Nanobody variants against a Planctomycetota hemerythrin

Target, hemerythrin from Planctomycetota: MAIQWTESLSVGVGTIDEQHKGIFSRVNNLLSAMAQGKGRDEVGKVIVFLADYVVKHFSAEEAIMAKNNYDGLPSQKAEHALFIKDFSALKKEFETKGVTPHLVIQVQQKICNWLTNHIGNEDKKIGAFLKMKV

Starting nanobody, numbered sequentially and not by an antibody scheme: QVQLVESGGRLVQTGGSLRLSCAASGDTFSIIRMGWFRQAPGKEREFVAAISWSDGGTYYADSVAGRFTISRDNAKNTVALQMNSLKPEDTAIYYCAALARLYRGPEGLYWGQGTQVTVSS

A model of the two together, with the target as the first chain:
Amino acid sequence: MAIQWTESLSVGVGTIDEQHKGIFSRVNNLLSAMAQGKGRDEVGKVIVFLADYVVKHFSAEEAIMAKNNYDGLPSQKAEHALFIKDFSALKKEFETKGVTPHLVIQVQQKICNWLTNHIGNEDKKIGAFLKMKV
Amino acid sequence: QVQLVESGGRLVQTGGSLRLSCAASGDTFSIIRMGWFRQAPGKEREFVAAISWSDGGTYYADSVAGRFTISRDNAKNTVALQMNSLKPEDTAIYYCAALARLYRGPEGLYWGQGTQVTVSS
């Protein structure tokens, strides 16, 4: 099932919101490629593209937090590290087994649900903090 | 740590006025700014107003500019939000927030429990 960015997920920071939309688009490209039965090479390219974008996003977000001396940075780094660990496990499962029903369920549970919860809880705290820094 | 307690939320008629207050306690010397956010049912928490603790500079969301006034009393460690010309869309839980930097640490936000404001048509 596709995930959709809606205004209820806005964190109030335009650059962060645009990056979140970019992640949602790349996750939907992965889900679509798997659902359409795209070949292993094609799905693998989409996974790599998503992974690169997420790492760049986390790095940019963490840089903003560090620049502003945000007290939530260690917790954010820890959550980002757990996501990267889970995503790496999914990538390894894909590399060994290709696209399976289990992999699709894991993408929904480990990626889609995590993103929605993380953005709606932890990233919103960054937005509120930055609003108070102006 | 910093503790915040809001007061003053109640039911008020459209066009009416209401004053909210927020008292800070604990490590109040750490406070850099205080302010207000609000959250209407089914909506995200949004910034309303803030006041700088050192120089008294004020900041307002566009939706409340000209109608709301934030003020401070540093001696009592309180901040107030005077809300005039209230509209039904101002109905929300109003949260006091303090931006603080505790002892050689990073900066963070502290929140109160919220106070309900309801504007009836």

Every structure here is computed, and every binding outcome is inferred from those structures without any measurement.

Variant 1. The swap is E107->D in CDR3. E107 makes backbone-to-backbone hydrogen bonds with target N69 and D71, lies against target F129 and K133, and forms a salt bridge with that lysine. Think of E107->D as a large downgrade to predicted binding. The variant has no reliable pose, so the starting nanobody stays the working design. Aspartate keeps the charge but is a carbon shorter, and probably cannot reach the lysine while the backbone stays paired with the target loop.

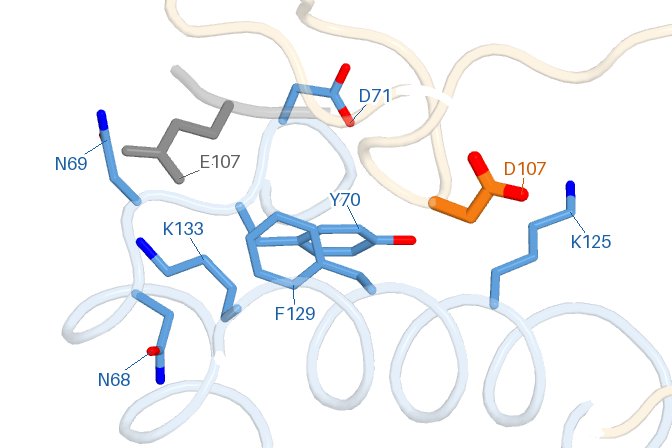
E107->D, overlaid on the earlier pose, near target N69, D71, F129 and K133, with the old side chain gray, the new one orange and target residues blue. Dashes in these pictures mark polar contacts in a single prediction; only those that persist from model to model count as bonds in the text.

Variant 2. The swaps are G35->T/G108->N. G35 in CDR1 grazes target M132, and G108 in CDR3 grazes target D71 and F129. For the binder carrying this pair, predicted association is strongly disfavored relative to the working design. No dependable complex emerges, and both swaps are dropped. Each adds a side chain where the target already comes close, so crowding is plausible at either site.

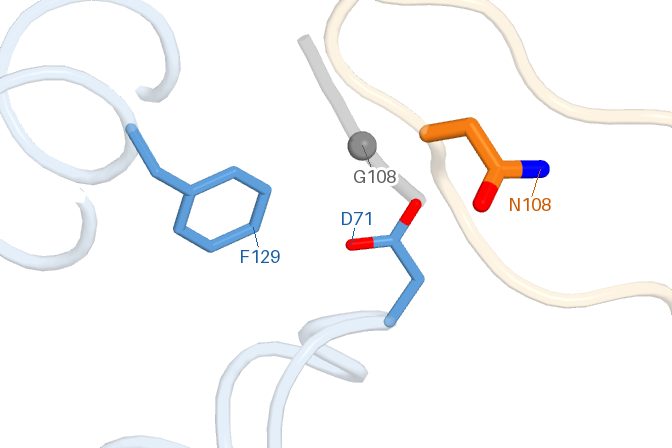
G108->N, overlaid on the earlier pose, beside target D71 and F129.

Variant 3. The swaps are A50->V/L99->F. A50 in CDR2 lightly touches target M132, while L99 in CDR3 sits against target F129, M132 and K133. Seemingly, this variant's modelled affinity is far lower than the working design's. Its placement is uncertain, and neither swap is kept. Both add bulk around the same target methionine and may overfill a snug space, though their effects cannot be separated.

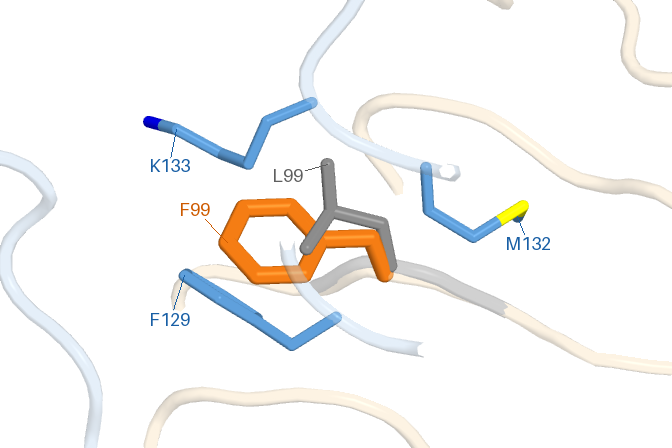
L99->F, overlaid on the earlier pose, with target F129, M132 and K133.

Variant 4. The swaps are M34->V/S54->K. M34 in CDR1 only brushes target M132, and S54 in CDR2 has no lasting contact with the target. Think of the pair as a major downgrade to computed binding. The nanobody finds no convincing position, and the working design is unchanged. The old contacts are too sparse to explain the result.

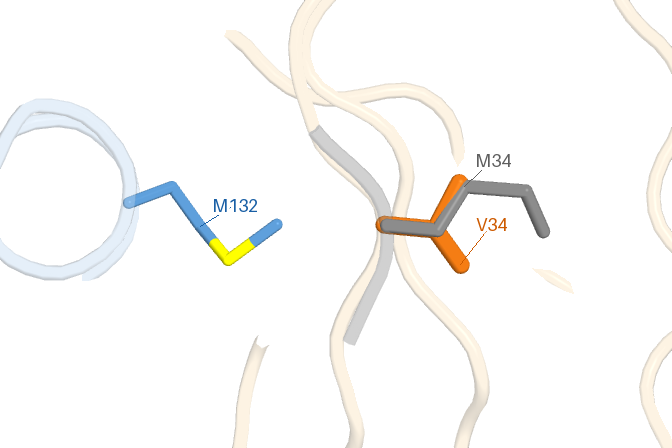
M34->V, overlaid on the earlier pose, near target M132.

Variant 5. The swap is T58->A in CDR2, where the threonine has no steady hold on the target. For the binder carrying T58->A, predicted association is favored, and it becomes the working design. A58 makes no steady contact either. Binder R33 gives up its hydrogen bond to the backbone of target K133 but keeps the one to target M132. These contacts do not account for the gain, which may be indirect.

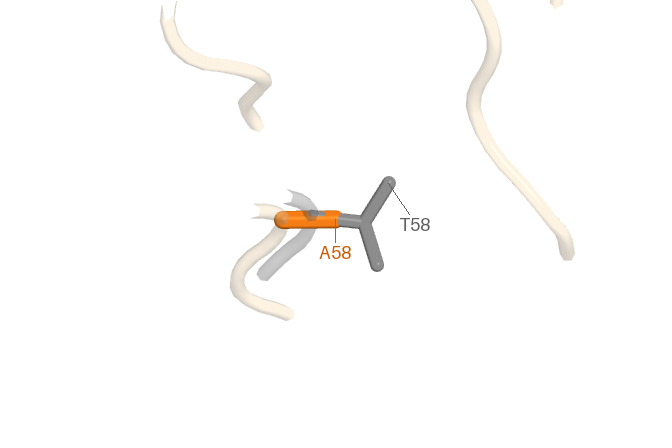
T58->A, with no target residue close enough to be drawn.

Variant 6. The swaps are M34->W/E107->M. M34 is in marginal contact with target M132, and E107 ties CDR3 to target N69, D71, F129 and K133. The variant's predicted affinity appears far lower than the working design's. It lacks a trustworthy pose and is set aside. Methionine has roughly glutamate's reach but cannot form the salt bridge, and tryptophan may be too large for position 34. Either could be responsible.

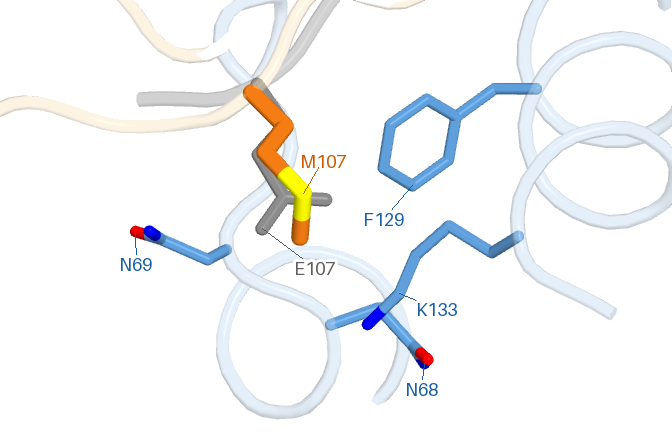
E107->M with target N68, N69, F129 and K133.

Variant 7. The swaps are M34->V/L102->T. M34 skims target M132, and L102 in CDR3 has no consistent target contact. Think of this pair as an upgrade to predicted binding, and both swaps enter the working design. V34 still only skims the methionine, while T102 now rests against target D71. A small polar side chain plausibly suits that aspartate better than leucine does, although the gain belongs to the pair. M34->V also appeared in variant 4, so its effect evidently depends on the other residues present.

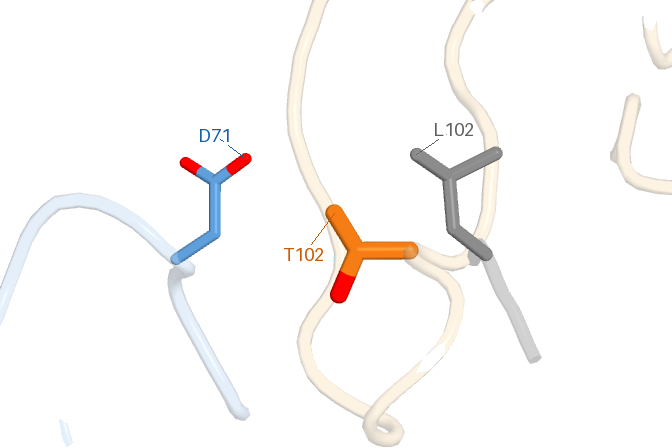
L102->T beside target D71.

Variant 8. The swap is R33->I in CDR1. R33 lies against target M132 and hydrogen-bonds to its backbone. For the binder carrying R33->I, modelled association is heavily disfavored relative to the working design. No credible pose remains, and the arginine stays. Isoleucine can offer nonpolar contact, but it has neither the length nor the hydrogen-bond donors to engage a backbone carbonyl, which likely explains the loss.

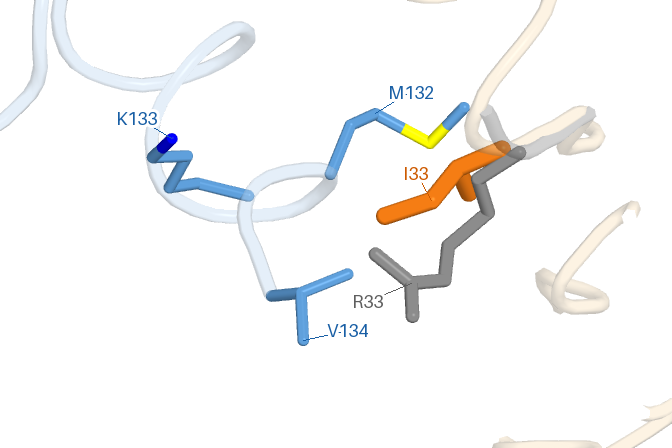
R33->I, overlaid on the earlier pose, near target M132, K133 and V134.

Variant 9. The swaps are R33->S/L99->Y. R33 bonds to the backbone of target M132, and L99 nestles against target F129, M132 and K133. Seemingly, predicted affinity falls far below that of the working design. The binding position is unresolved, and both swaps are discarded. Serine is probably too short to replace arginine's bond, and tyrosine may crowd the leucine's site. This agrees with variants 3 and 8 without singling out either swap.

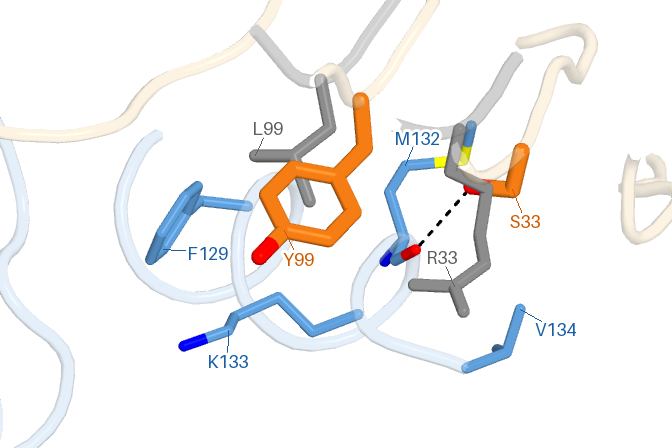
R33->S/L99->Y with target F129, M132, K133 and V134.

Variant 10. The swaps are E107->L/G108->N. E107 pairs with the backbone of target N69 and D71 and forms the salt bridge to target K133, while G108 sits just within reach of target D71 and F129. Think of these swaps as a steep downgrade to computed binding. The variant has no well-defined pose and is not carried forward. Leucine removes the charge, and asparagine may restrict a backbone that needs glycine's freedom. As in variant 2, the cost of G108->N alone is unknown.

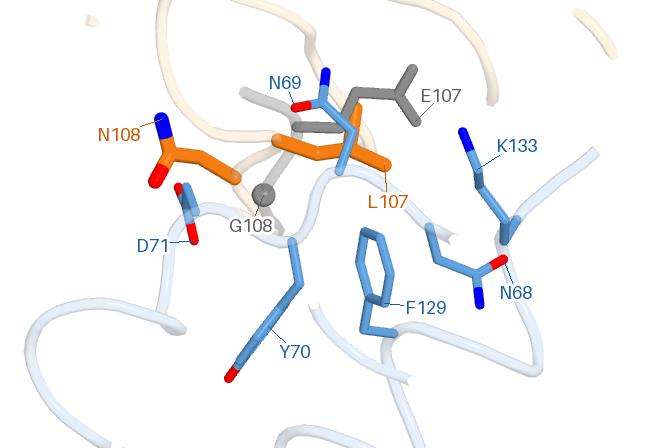
E107->L/G108->N, overlaid on the earlier pose, near target N69, D71, F129 and K133.

Variant 11. The swap is I32->Y in CDR1, where the isoleucine makes no persistent target contact. For the binder carrying I32->Y, predicted association is strongly disfavored, so the working design keeps I32. Y32 just reaches target K133, and binder Y59 gains a hydrogen bond to the backbone of target M132, but binder T102 loses contact with target D71. The larger ring may shift the loops, though these modest changes hardly explain so large a drop.

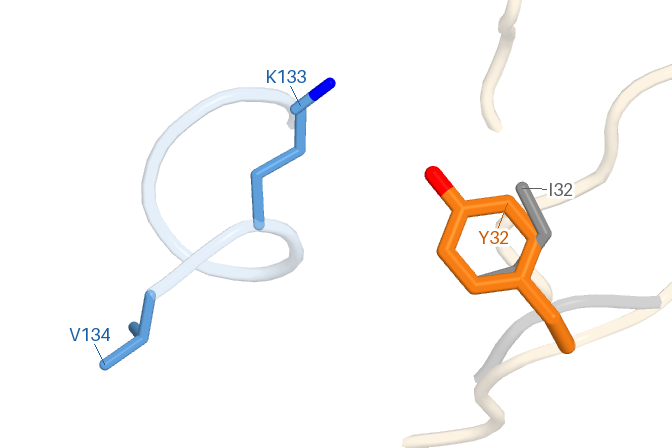
I32->Y near target K133 and V134.

Variant 12. The swaps are S54->K/P106->G. S54 has no regular target contact, and P106 in CDR3 leans on target N69 and D71. The variant's computed affinity appears higher, and it becomes the working design. K54 stays clear of the target, and G106 only grazes the proline's former partners. Binder T102 now hydrogen-bonds to target D71, and binder R104 settles against that aspartate in a salt bridge. In exchange, binder G105 loses a backbone hydrogen bond to target N69, and E107 lies less closely against target K133 while keeping its salt bridge. Glycine may free CDR3 to gather around the aspartate, but neither swap is tested alone. The working design now holds both swaps from variant 4, which shows how much context can matter.

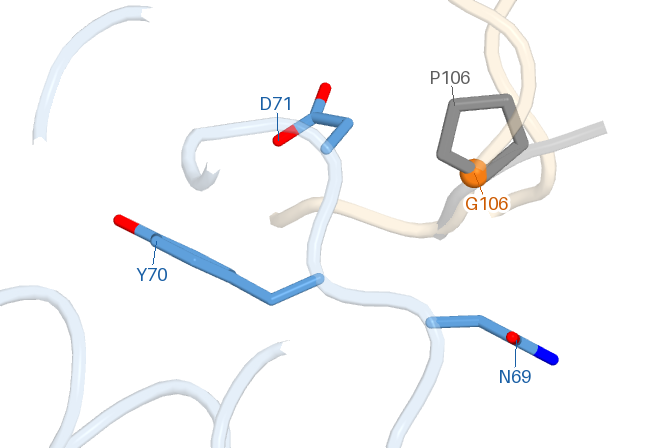
P106->G beside target N69, Y70 and D71.

Variant 13. The swaps are G35->E/T102->L. G35 lies at the edge of target M132, and T102 touches and hydrogen-bonds to target D71. Think of this pair as a large downgrade to modelled binding. It yields no reliable complex, and neither swap is kept. Leucine cannot make the threonine's hydrogen bond, and glutamate puts bulk and charge next to a nonpolar methionine. Both could contribute.

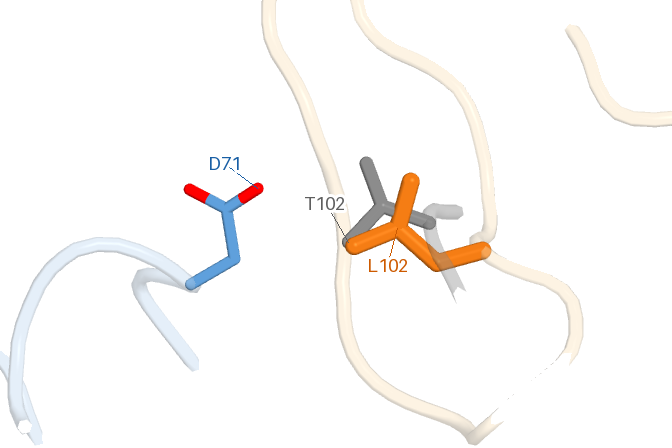
T102->L, overlaid on the earlier pose, beside target D71.

Variant 14. The swap is G35->F, replacing the glycine that lightly contacts target M132. For the binder carrying G35->F, predicted association is sharply disfavored relative to the working design. The pose becomes uncertain, and G35 stays. This swap isolates the position and suggests that glycine leaves room for the target methionine, an idea that also fits variants 2 and 13.

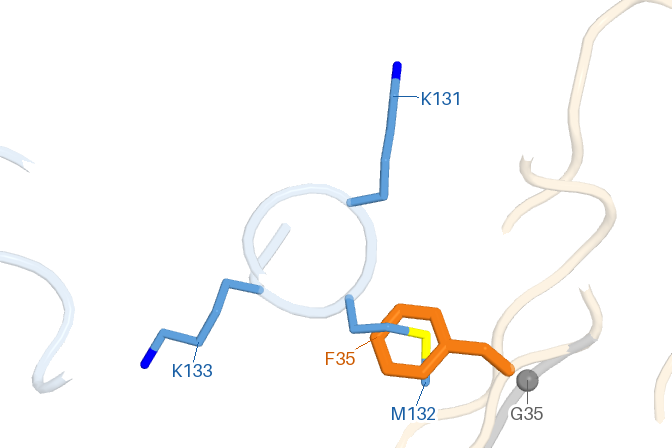
G35->F, overlaid on the earlier pose, with target K131, M132 and K133.

Variant 15. The swaps are G35->P/L109->F. G35 borders target M132, and L109 in CDR3 covers A128, F129 and M132 on a target helix. Seemingly, predicted affinity is much lower than the working design's. No convincing pose is found, and both swaps are dropped. Proline fills the glycine's space and constrains the backbone, while phenylalanine may fit the helix less well than leucine.

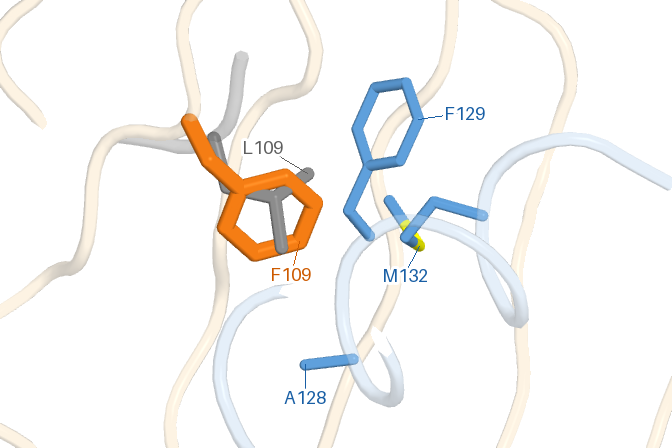
L109->F, overlaid on the earlier pose, against target A128, F129 and M132.

Variant 16. The swaps are L99->I/L109->F. L99 contacts target F129, M132 and K133, and L109 contacts target A128, F129 and M132. Think of the pair as a downgrade to predicted binding, so both leucines stay. I99 and F109 keep the same partners, and F109 also reaches target K125. Binder F47 gains contact with target M132 and binder G105 regains its bond to target N69, but binder R104 no longer lies against target D71. The added contacts apparently do not amount to a better fit. Since F109 allows a pose here, G35->P is the likelier cause of the lost pose in variant 15.

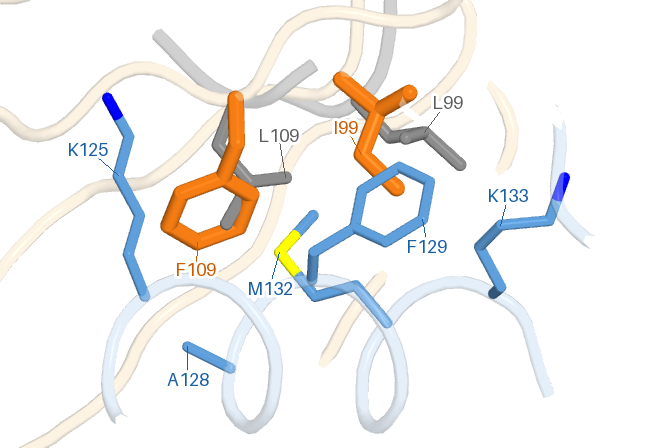
L99->I/L109->F with target K125, A128, F129, M132 and K133.

Variant 17. The swaps are L99->G/E107->K. L99 fills the space by target F129, M132 and K133, while E107 pairs with the backbone of target N69 and D71, touches target F129 and forms a salt bridge with target K133. For the binder carrying these swaps, computed association is strongly disfavored. There is no dependable pose, and the working design stands. Glycine removes a nonpolar contact, and lysine sets a positive charge near the target's lysine, so both probably hurt.

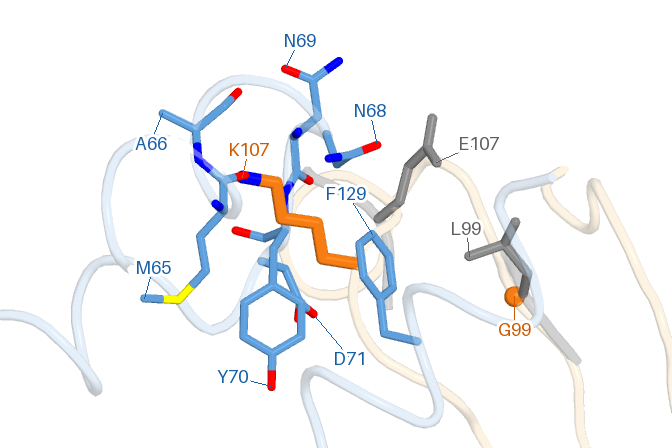
L99->G/E107->K, overlaid on the earlier pose, near target N68, N69, D71 and F129.

The best design overall is variant 12, carrying M34->V/S54->K/T58->A/L102->T/P106->G. It is predicted to bind far better than the starting nanobody, and its modelled interface is moderately confident.

Final sequence: QVQLVESGGRLVQTGGSLRLSCAASGDTFSIIRVGWFRQAPGKEREFVAAISWKDGGAYYADSVAGRFTISRDNAKNTVALQMNSLKPEDTAIYYCAALARTYRGGEGLYWGQGTQVTVSS

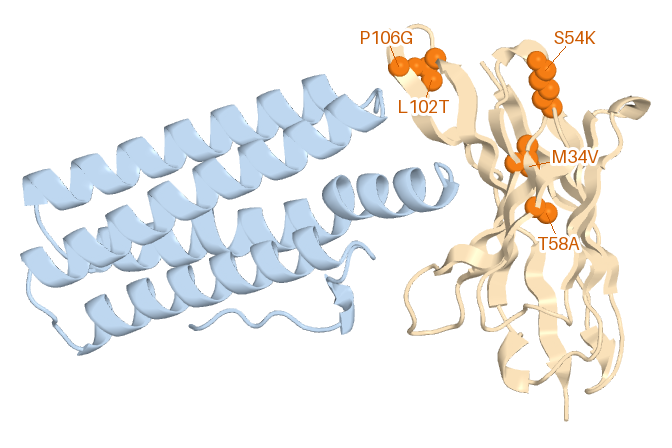
The final complex, with the target pale blue, the binder pale orange and the side chains that differ from the start as orange spheres.

The predictions favor a close-fitting nonpolar surface against target A128, F129, K131 and M132. Binder L99 and L109 supply it together with framework residues F37, F47 and W111, and no variant replacing either leucine improves, although those swaps always come in pairs. Glycine is favored at binder position 35, apparently to leave room for target M132, and nothing supports replacing G108.

Around that patch, the predictions favor polar side chains with enough reach. Binder R33 and Y59 hydrogen-bond to the backbone of target M132 and K131, respectively, and framework E44 forms a salt bridge with target K124. Binder position 107 calls for glutamate, which reaches target K133 while its backbone pairs with target N69 and D71. Target D71 is best served by a small hydrogen-bond donor at binder position 102 and a positive charge at 104, an arrangement seen with glycine at 106.

The changes to avoid, on these predictions, are shortening E107 or removing its negative charge, replacing R33 with a short or nonpolar residue, filling the space at G35, and putting tyrosine at binder position 32.